The target is ribose-5-phosphate isomerase.

Target sequence: MIYLGADHGGFELREKIKKWLPEWNYKYQDMGNEKLEEGDDYPAFAFRVAEQVADDERDGKEAFGILICRSAVGMVIAANKIHGARAAAVYNKKMAVKSREHNNSNIIALSGDNLTEDEAKKILKIWLTTPFSAEDRHRRRVEQIKEFERLTGN

Starting minibinder sequence: QLSPELRAKFEAHMERFHAEFRARVAALGGATEDQRDDIAADVIYDQFDENPDLTPEELRLIHDEFRRYSRENR

Here is the predicted structure of the unmutated complex.
Amino acid sequence: MIYLGADHGGFELREKIKKWLPEWNYKYQDMGNEKLEEGDDYPAFAFRVAEQVADDERDGKEAFGILICRSAVGMVIAANKIHGARAAAVYNKKMAVKSREHNNSNIIALSGDNLTEDEAKKILKIWLTTPFSAEDRHRRRVEQIKEFERLTGN
Amino acid sequence: QLSPELRAKFEAHMERFHAEFRARVAALGGATEDQRDDIAADVIYDQFDENPDLTPEELRLIHDEFRRYSRENR
């Protein structure tokens, strides 16, 4: 399952993504905002998406999140407060591969301001299909993050 | 969870991916880890839409299996 979230700054790009995902035969759920609302606050959308992705993964299900705001930065900050979320801001194909292969990212944050439609489409095609490499060094570092989350009691 | 027919198409897809990846690495005379990541991105992108033997549904299922393959070898 793919969970989508965007504020006003990501609304236009998210509406395009909602057309692409069915064309690629991916199912998605829109977690808000469903309408363009100037000045809406991105953290609520980031939390909803991150919670669903993390819950699905704890249940042994494959899940991904796509978050869009103006810069992507705020979405990453908010999403990564949710234990089990691994959000990455991605601005090019190289970051798309590395966030998957090296970091096992399960949430991608896209910038409505900094990405063209064609750039975002290319990034998503790569990110959605790139595996986690699971090499020992990358696996170990991801596990250190998970252990920190466990130890902080949340 | 793949049918035997789709499993065979997945294996053929993986063979094409690896063959193209190896060819591009060989064309460089070897590759750093960073160069290998760039090559992987390009091969993944080129193969996303360009497979005359697969429907969009089959291609999506093969993409899902590709991700699972790496996960199963952790």
């Amino acid at each position: 399952m793919i969970y989508l979230g965007a504020d006003h700054g990501g609304f236009e790009l998210r509406e395009k993504i909602k057309k692409w995902l069915p064309e690629w035969n991916y199912k998605y759920q829109d977690m808000g905002n469903e309408k363009l609302e100037e000045g809406d606050d991105y953290p609520a959308f980031a939390f909803r998406v991150a919670e669903q992705v993390a819950d699905d993964e704890r249940d042994g299900k494959e899940a991904f999140g796509i978050l869009i705001c103006r810069s992507a930065v705020g979405m990453v900050i908010a999403a990564n407060k949710i234990h089990g979320a691994r959000a990455a801001a991605v601005y090019n194909k190289k970051m798309a591969v590395k966030s998957r292969e090296h970091n096992n990212s399960n949430i991608i944050a896209l910038s409505g301001d900094n990405l063209t439609e064609d750039e975002a489409k290319k990034i998503l095609k790569i990110w959605l299909t790139t595996p986690f490499s699971a090499e020992d060094r990358h696996r170990r570092r991801v596990e250190q993050i998970k252990e920190f989350e466990r130890l902080t009691g949340n | 969870q793949l049918s035997p027919e789709l499993r065979a198409k997945f294996e053929a897809h993986m063979e094409r991916f690896h063959a193209e990846f190896r060819a591009r690495v060989a064309a460089l005379g070897g590759a750093t880890e960073d160069q290998r990541d760039d090559i992987a991105a390009d091969v993944i992108y080129d193969q996303f839409d360009e497979n005359p033997d697969l429907t969009p549904e089959e291609l999506r299922l093969i993409h899902d299996e590709f991700r699972r393959y790496s996960r199963e070898n952790r």

All structures and outcomes here are computed predictions; none has been measured.

## Candidate 1: D64→E

The D64→E variant should bind the target about as well as the parent sequence, meaning the best design so far. Binder residue D64, in helix 3, lies close to the target's E62, another negative charge. Glutamate lengthens the side chain by one carbon but leaves the like charges together. The change is not kept.

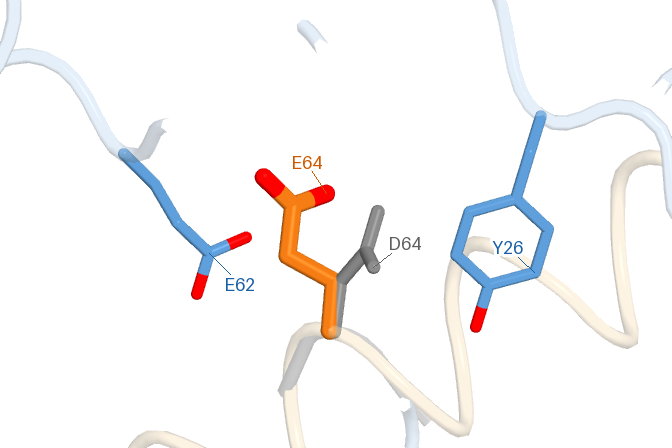
D64→E near target Y26 and E62, with the old side chain in gray, the new one in orange and target residues in blue. In every panel, a dashed line is a polar contact in that particular model; the text counts only contacts that most of the models share.

## Candidate 2: A40→K

For A40→K, the predicted binding outcome against the parent sequence is a gain. The alanine, in binder helix 2, has no lasting contact with the target. Lysine is long enough to lie against target E101 and form a salt bridge with it, which probably explains the improvement. Its positive charge may also offset the repulsion between that glutamate and the binder's D37. This candidate becomes the parent sequence.

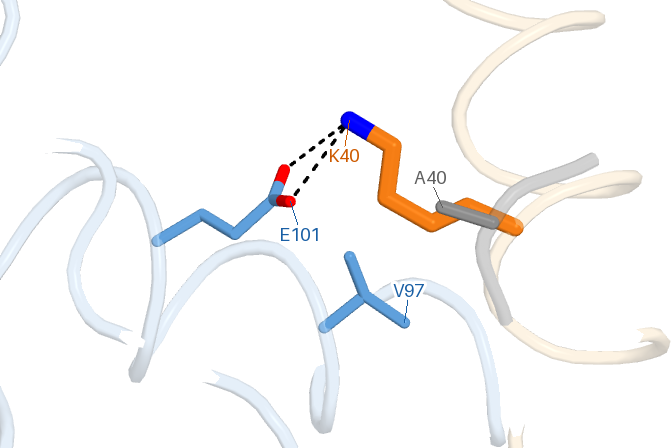
A40→K with target V97 and E101.

## Candidate 3: D42→W and R71→D

In comparison to the parent sequence, the binder carrying D42→W and R71→D shows a large loss of predicted affinity. In the parent, D42 in helix 2 forms a salt bridge with target K93, while R71 in helix 3 only grazes target F132 and A134. The variant cannot be placed reliably on the target, so its contacts are unknown. Trading a paired charge for a bulky ring could be costly, as could the charge reversal, and we cannot separate the two. Both are dropped.

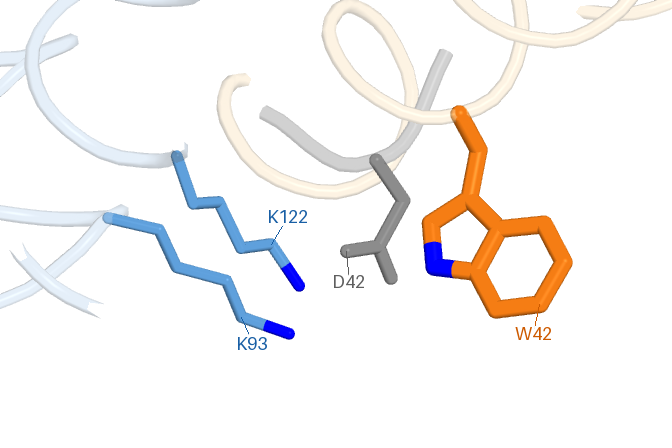
D42→W with target K93 and K122, the variant laid onto the parent's pose.

## Candidate 4: F48→D and Y69→S

The variant with F48→D and Y69→S is expected to bind about as tightly as the parent sequence. The ring of F48, in binder helix 2, rests against target W24, K125 and T129. Aspartate gives up that packing and forms a salt bridge with K125, while binder D49 loses its own bridge to that lysine. Position 69, in helix 3, makes no consistent target contact as either residue.

Elsewhere, binder A41 meets target I126 and binder R60 gains a hydrogen bond to target N25. The gains and losses may roughly cancel, and the parent stays.

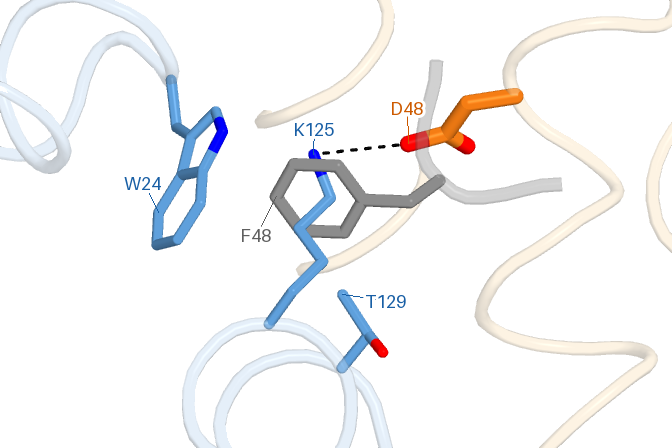
F48→D with target W24, K125 and T129.

## Candidate 5: D64→E

Taking the parent sequence, now carrying K40, as the point of comparison, the predicted outcome for D64→E is a wash. Either acid sits near the negative charge of target E62. Binder R67 is no longer close to the like charge of target R100, but this brings no evident benefit. D64 is retained.

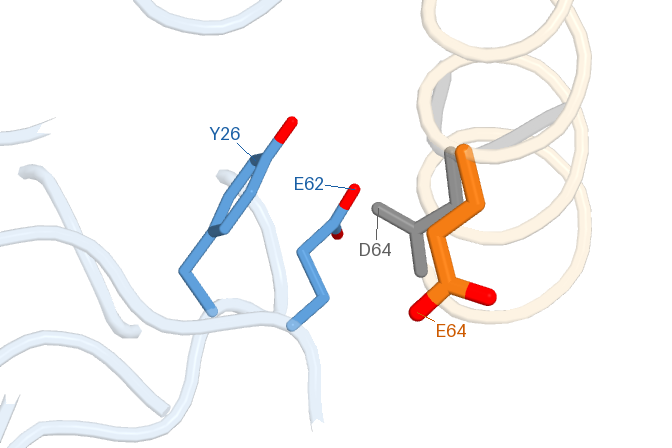
D64→E beside target Y26 and E62.

## Candidate 6: Y45→L and F66→N

Compared with the parent sequence, the binder carrying Y45→L and F66→N shows a large gain in predicted affinity. In helix 2, leucine touches the same target residues as tyrosine did: K122, K125 and I126. In helix 3, F66 lay against target T129 and P131, which asparagine only brushes. Three contacts appear elsewhere: binder A41 packs against target I126, binder R60 adds a hydrogen bond to target N25, and binder R67 leans on target E62.

Leucine suits a surface made of isoleucine and the hydrocarbon stems of lysines, and removing two bulky rings may let the helices settle more closely. Neither change is tested alone, so the credit belongs to the pair. Both join K40 in the new parent sequence.

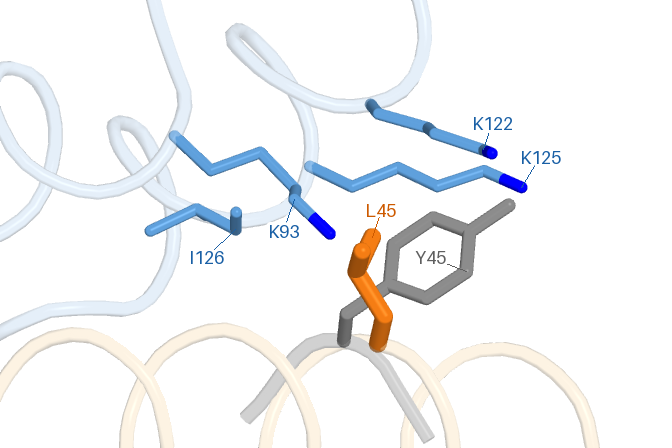
Y45→L with target K93, K122, K125 and I126.

## Candidate 7: E57→S

The E57→S variant is expected to bind far less tightly than the parent sequence. E57, in binder helix 3, rests against target N25. The shorter serine instead hydrogen-bonds to target Y26 and E62, and the binder shifts. Its P56, L59 and R60 gain contacts, but over in helix 2, D34 loses its packing with target K94 and its salt bridge to target K98. New local hydrogen bonds apparently do not make up for disturbing the wider interface. E57 stays.

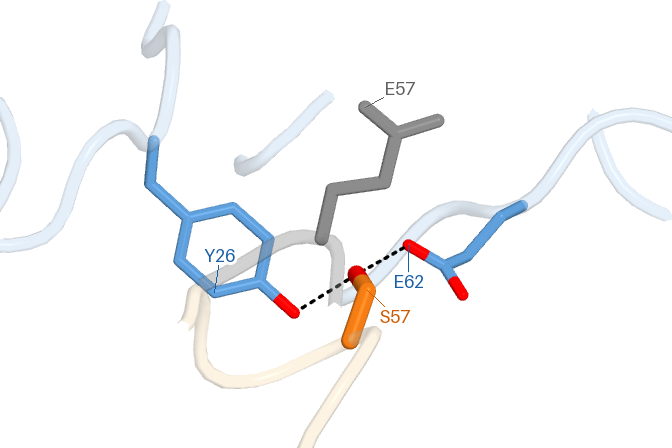
E57→S with target Y26 and E62, the parent laid onto the new pose.

## Candidate 8: K40→R and D49→K

For K40→R with D49→K, the computed binding outcome relative to the parent sequence is a large loss. Both positions are in helix 2. Arginine preserves the salt bridge to target E101 and adds contact with target V97. At position 49, the bridge to target K125 disappears, and the new lysine finds no stable partner. Placing a positive charge beside K125 is the more plausible cause, although the pairing prevents us from clearing arginine. Neither change is kept.

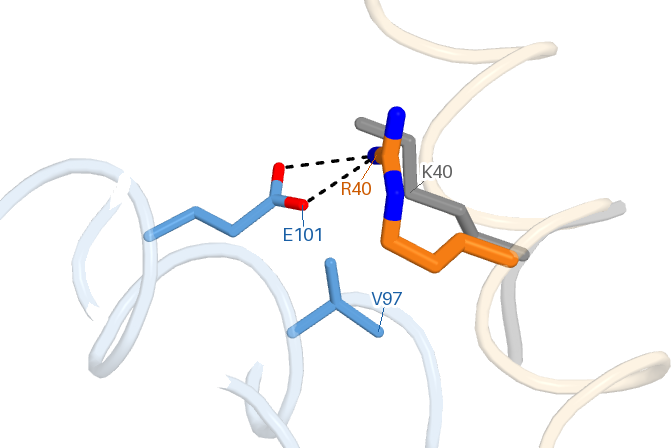
K40→R with target V97 and E101.

## Candidate 9: I44→D

Relative to the parent sequence, the binder carrying I44→D shows a steep fall in predicted affinity. I44, in helix 2, makes a hydrophobic contact with target I126. With aspartate, the binder adopts a different pose, in which the new acid lies near the like charge of target E101. A carboxylate is costly to bury against a nonpolar side chain, which likely makes the original arrangement unfavorable. The parent keeps I44.

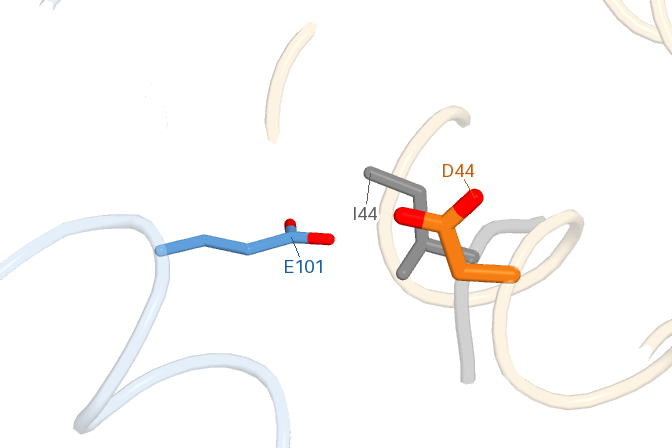
I44→D with target E101, the parent laid onto the new pose.

## Candidate 10: R67→K

The R67→K variant is predicted to bind much more weakly than the parent sequence. From binder helix 3, R67 packs against target E62, F64 and P131, forms a salt bridge with E62 and hydrogen-bonds to the backbone of target L128, despite the nearby positive charge of target R100.

Lysine pairs with target E101 instead, in a shifted pose that costs binder D34 its bridge to target K98 and binder A41 its contact with target I126. Charge alone seems insufficient here: arginine's flat guanidinium group can pack and donate hydrogen bonds in ways that lysine's amine cannot. The change is dropped.

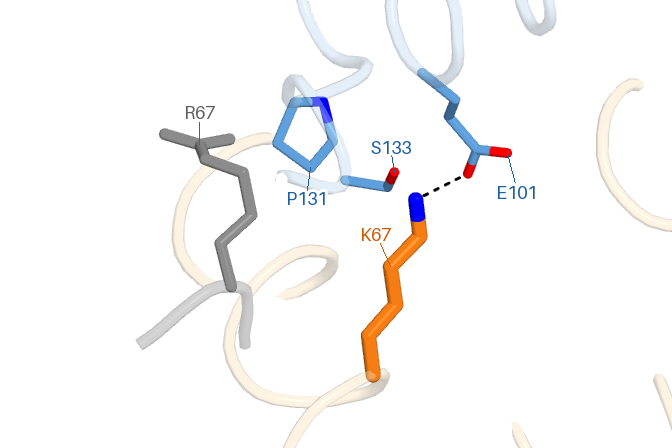
R67→K with target E101, P131 and S133, the parent laid onto the new pose.

## Candidate 11: E57→T and R67→H

The modelled outcome for E57→T with R67→H, set against the parent sequence, is a large loss of binding. In helix 3, threonine gives up the contact with target N25 and only skims target E62. Histidine lies against target S133 and reproduces none of arginine's network. The pose shifts, and binder R60 loses its hydrogen bonds to N25. Both positions have been sensitive to single changes, so either could contribute. The parent is unchanged.

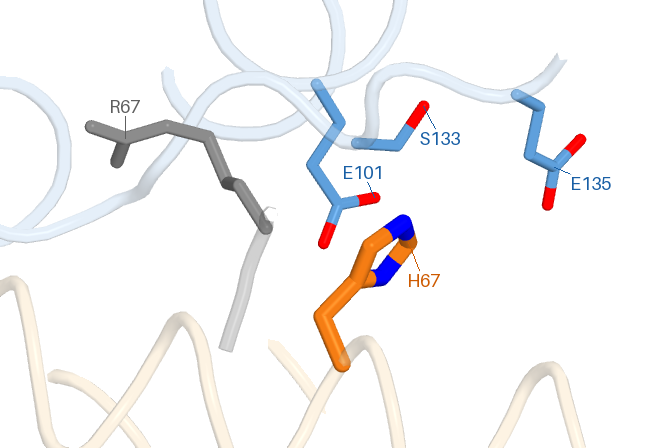
R67→H with target E101, S133 and E135, the parent laid onto the new pose.

## Candidate 12: H63→L

In comparison to the parent sequence, the binder carrying H63→L shows a large loss of computed affinity. H63, in helix 3, sits against target T129, whereas leucine touches target P131. Several other contacts vanish, including binder D38's salt bridge to target K94 and binder E57's packing with target N25. A polar side chain at position 63 may help seat the helices, although no hydrogen bond from histidine to the target is seen. H63 stays.

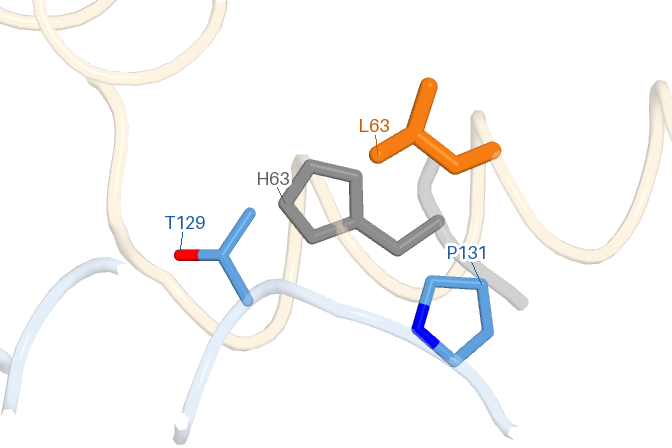
H63→L with target T129 and P131, the parent laid onto the new pose.

## Candidate 13: D49→E and H63→L

The variant with D49→E and H63→L is expected to bind far less tightly than the parent sequence. Glutamate keeps the charge at binder position 49 but loses the salt bridge to target K125, suggesting that side-chain length matters. This time leucine maintains the contact with target T129. Since H63→L alone already gives a large predicted loss, we cannot tell what D49→E costs. Neither is carried forward.

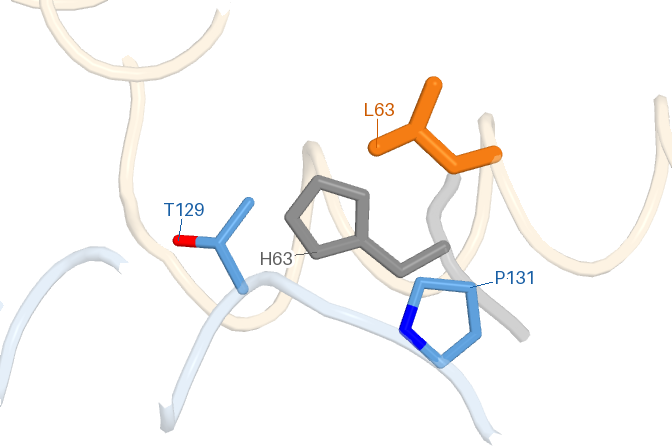
H63→L beside target T129 and P131, with the parent superimposed on the new pose.

## Candidate 14: I62→L

For I62→L, the predicted binding outcome against the parent sequence is a large loss. Neither side chain at this helix 3 position makes sustained contact with the target. Yet binder E57 loses its packing with target N25, binder R60 loses a hydrogen bond to the same residue, and binder R67 leaves target P131. Direct contacts at position 62 do not explain this; the different branching may alter packing within the binder. I62 is retained.

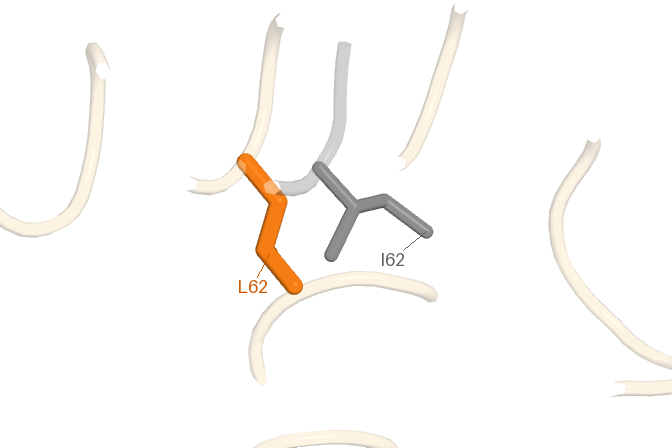
I62→L, with no target residue close enough to be drawn.

## Candidate 15: E33→D

Compared with the parent sequence, the binder carrying E33→D shows a loss of predicted affinity. E33, in helix 2, forms a salt bridge with target R137. Aspartate holds no steady contact, probably because it is one carbon shorter. The pose also shifts: binder I44 gains contact with target T129, but binder D38 loses its bridge to target K94 and binder K40 its packing with target E101. The parent keeps E33.

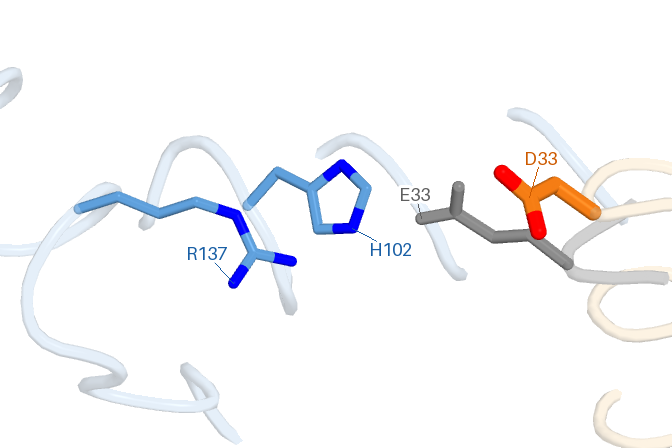
E33→D with target H102 and R137.

## Candidate 16: K40→A and R67→Q

The variant with K40→A and R67→Q is predicted to bind far more weakly than the parent sequence. Alanine removes the helix 2 salt bridge to target E101, undoing candidate 2. In helix 3, the shorter, neutral glutamine just grazes target P131 and F132, lacking arginine's bridge to target E62 and its backbone hydrogen bond. Both changes probably contribute, in unknown shares, and both are dropped.

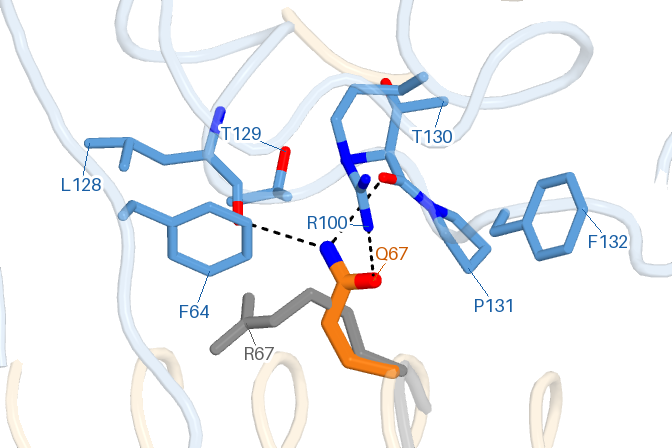
R67→Q with target residues including F64, L128, P131 and F132.

## Candidate 17: F48→Y and R60→Y

With the parent sequence as the reference, the computed outcome for F48→Y with R60→Y is a large loss of binding. In helix 2, Y48 still touches target K125 and now hydrogen-bonds to target T129, but it leaves target W24. In helix 3, R60 packed against target N25 and Y26 and hydrogen-bonded to N25; tyrosine lies instead along target T129, T130 and P131. The pose shifts, and binder D49 loses its bridge to K125. Losing the anchor at N25 may let the binder slide, but neither change is isolated. The parent stays.

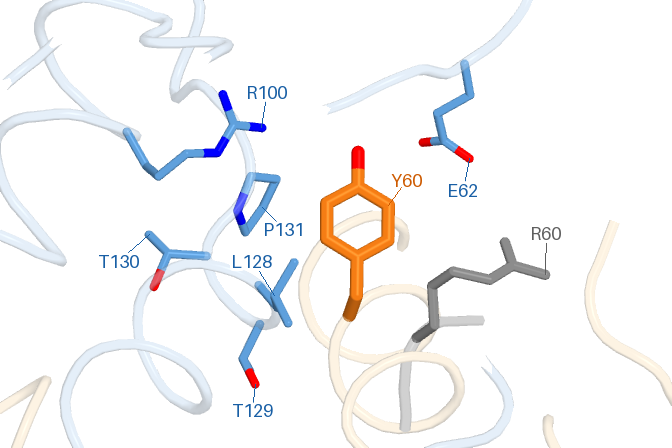
R60→Y with target residues including T129, T130 and P131, the parent laid onto the new pose.

## Candidate 18: D34→A and H63→T

In comparison to the parent sequence, the binder carrying D34→A and H63→T shows essentially no change in predicted affinity. Alanine, in helix 2, gives up salt bridges to target K94 and K98 and scarcely reaches K94. Threonine, in helix 3, preserves histidine's contact with target T129. The D34 bridges may be dispensable because other binder acids lie nearby, or threonine may compensate for their loss. The pair is not adopted.

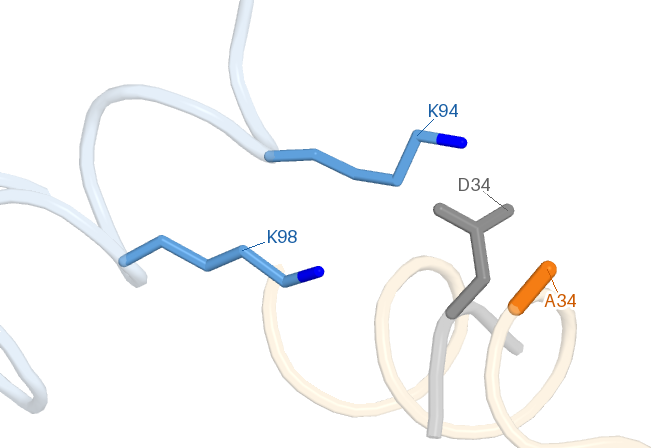
D34→A with target K94 and K98.

## What the predictions favor

The best design is candidate 6, which carries A40→K, Y45→L and F66→N. It is predicted to bind far better than the starting design, and its interface is modelled with confidence.

Final sequence: QLSPELRAKFEAHMERFHAEFRARVAALGGATEDQRDDIKADVILDQFDENPDLTPEELRLIHDENRRYSRENR

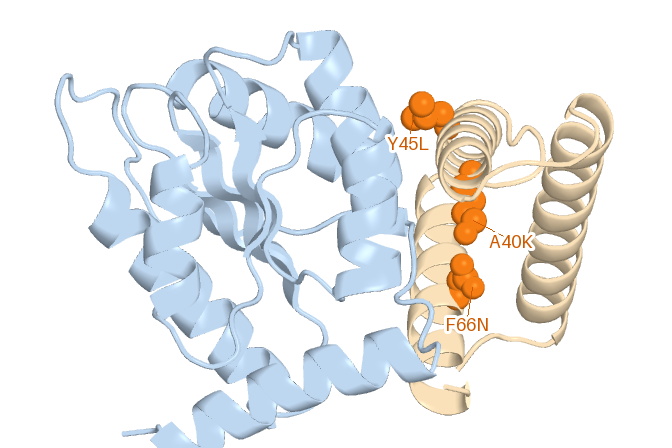
The final complex, with the target in pale blue, the binder in pale orange and side chains that differ from the start as orange spheres.

Binder helices 2 and 3 carry the interface. Along helix 2, the predictions favor nonpolar A41, I44 and L45 against target I126, flanked by complementary charges. Binder K40 pairs with target E101, while binder E33, D38, D42 and D49 pair with target R137, K94, K93 and K125, respectively. L45 is supported together with N66 in helix 3, the two replacing aromatic residues.

Along helix 3, the predictions favor arginine at position 67 for its network around target E62 and L128, with binder E57 and R60 at target N25. They also favor isoleucine at binder position 62, despite its lack of steady target contact. Position 63 accepts histidine or, alongside D34→A, threonine, but fares poorly with leucine.

Binder position 64 takes either acid, and positions 34, 48 and 69 tolerate some changes within the pairs tested. The predictions argue against an acid at position 44 and against assuming that similar residues are interchangeable: E33→D, I62→L and R67→K each preserve the side chain's class, yet each weakens modelled binding.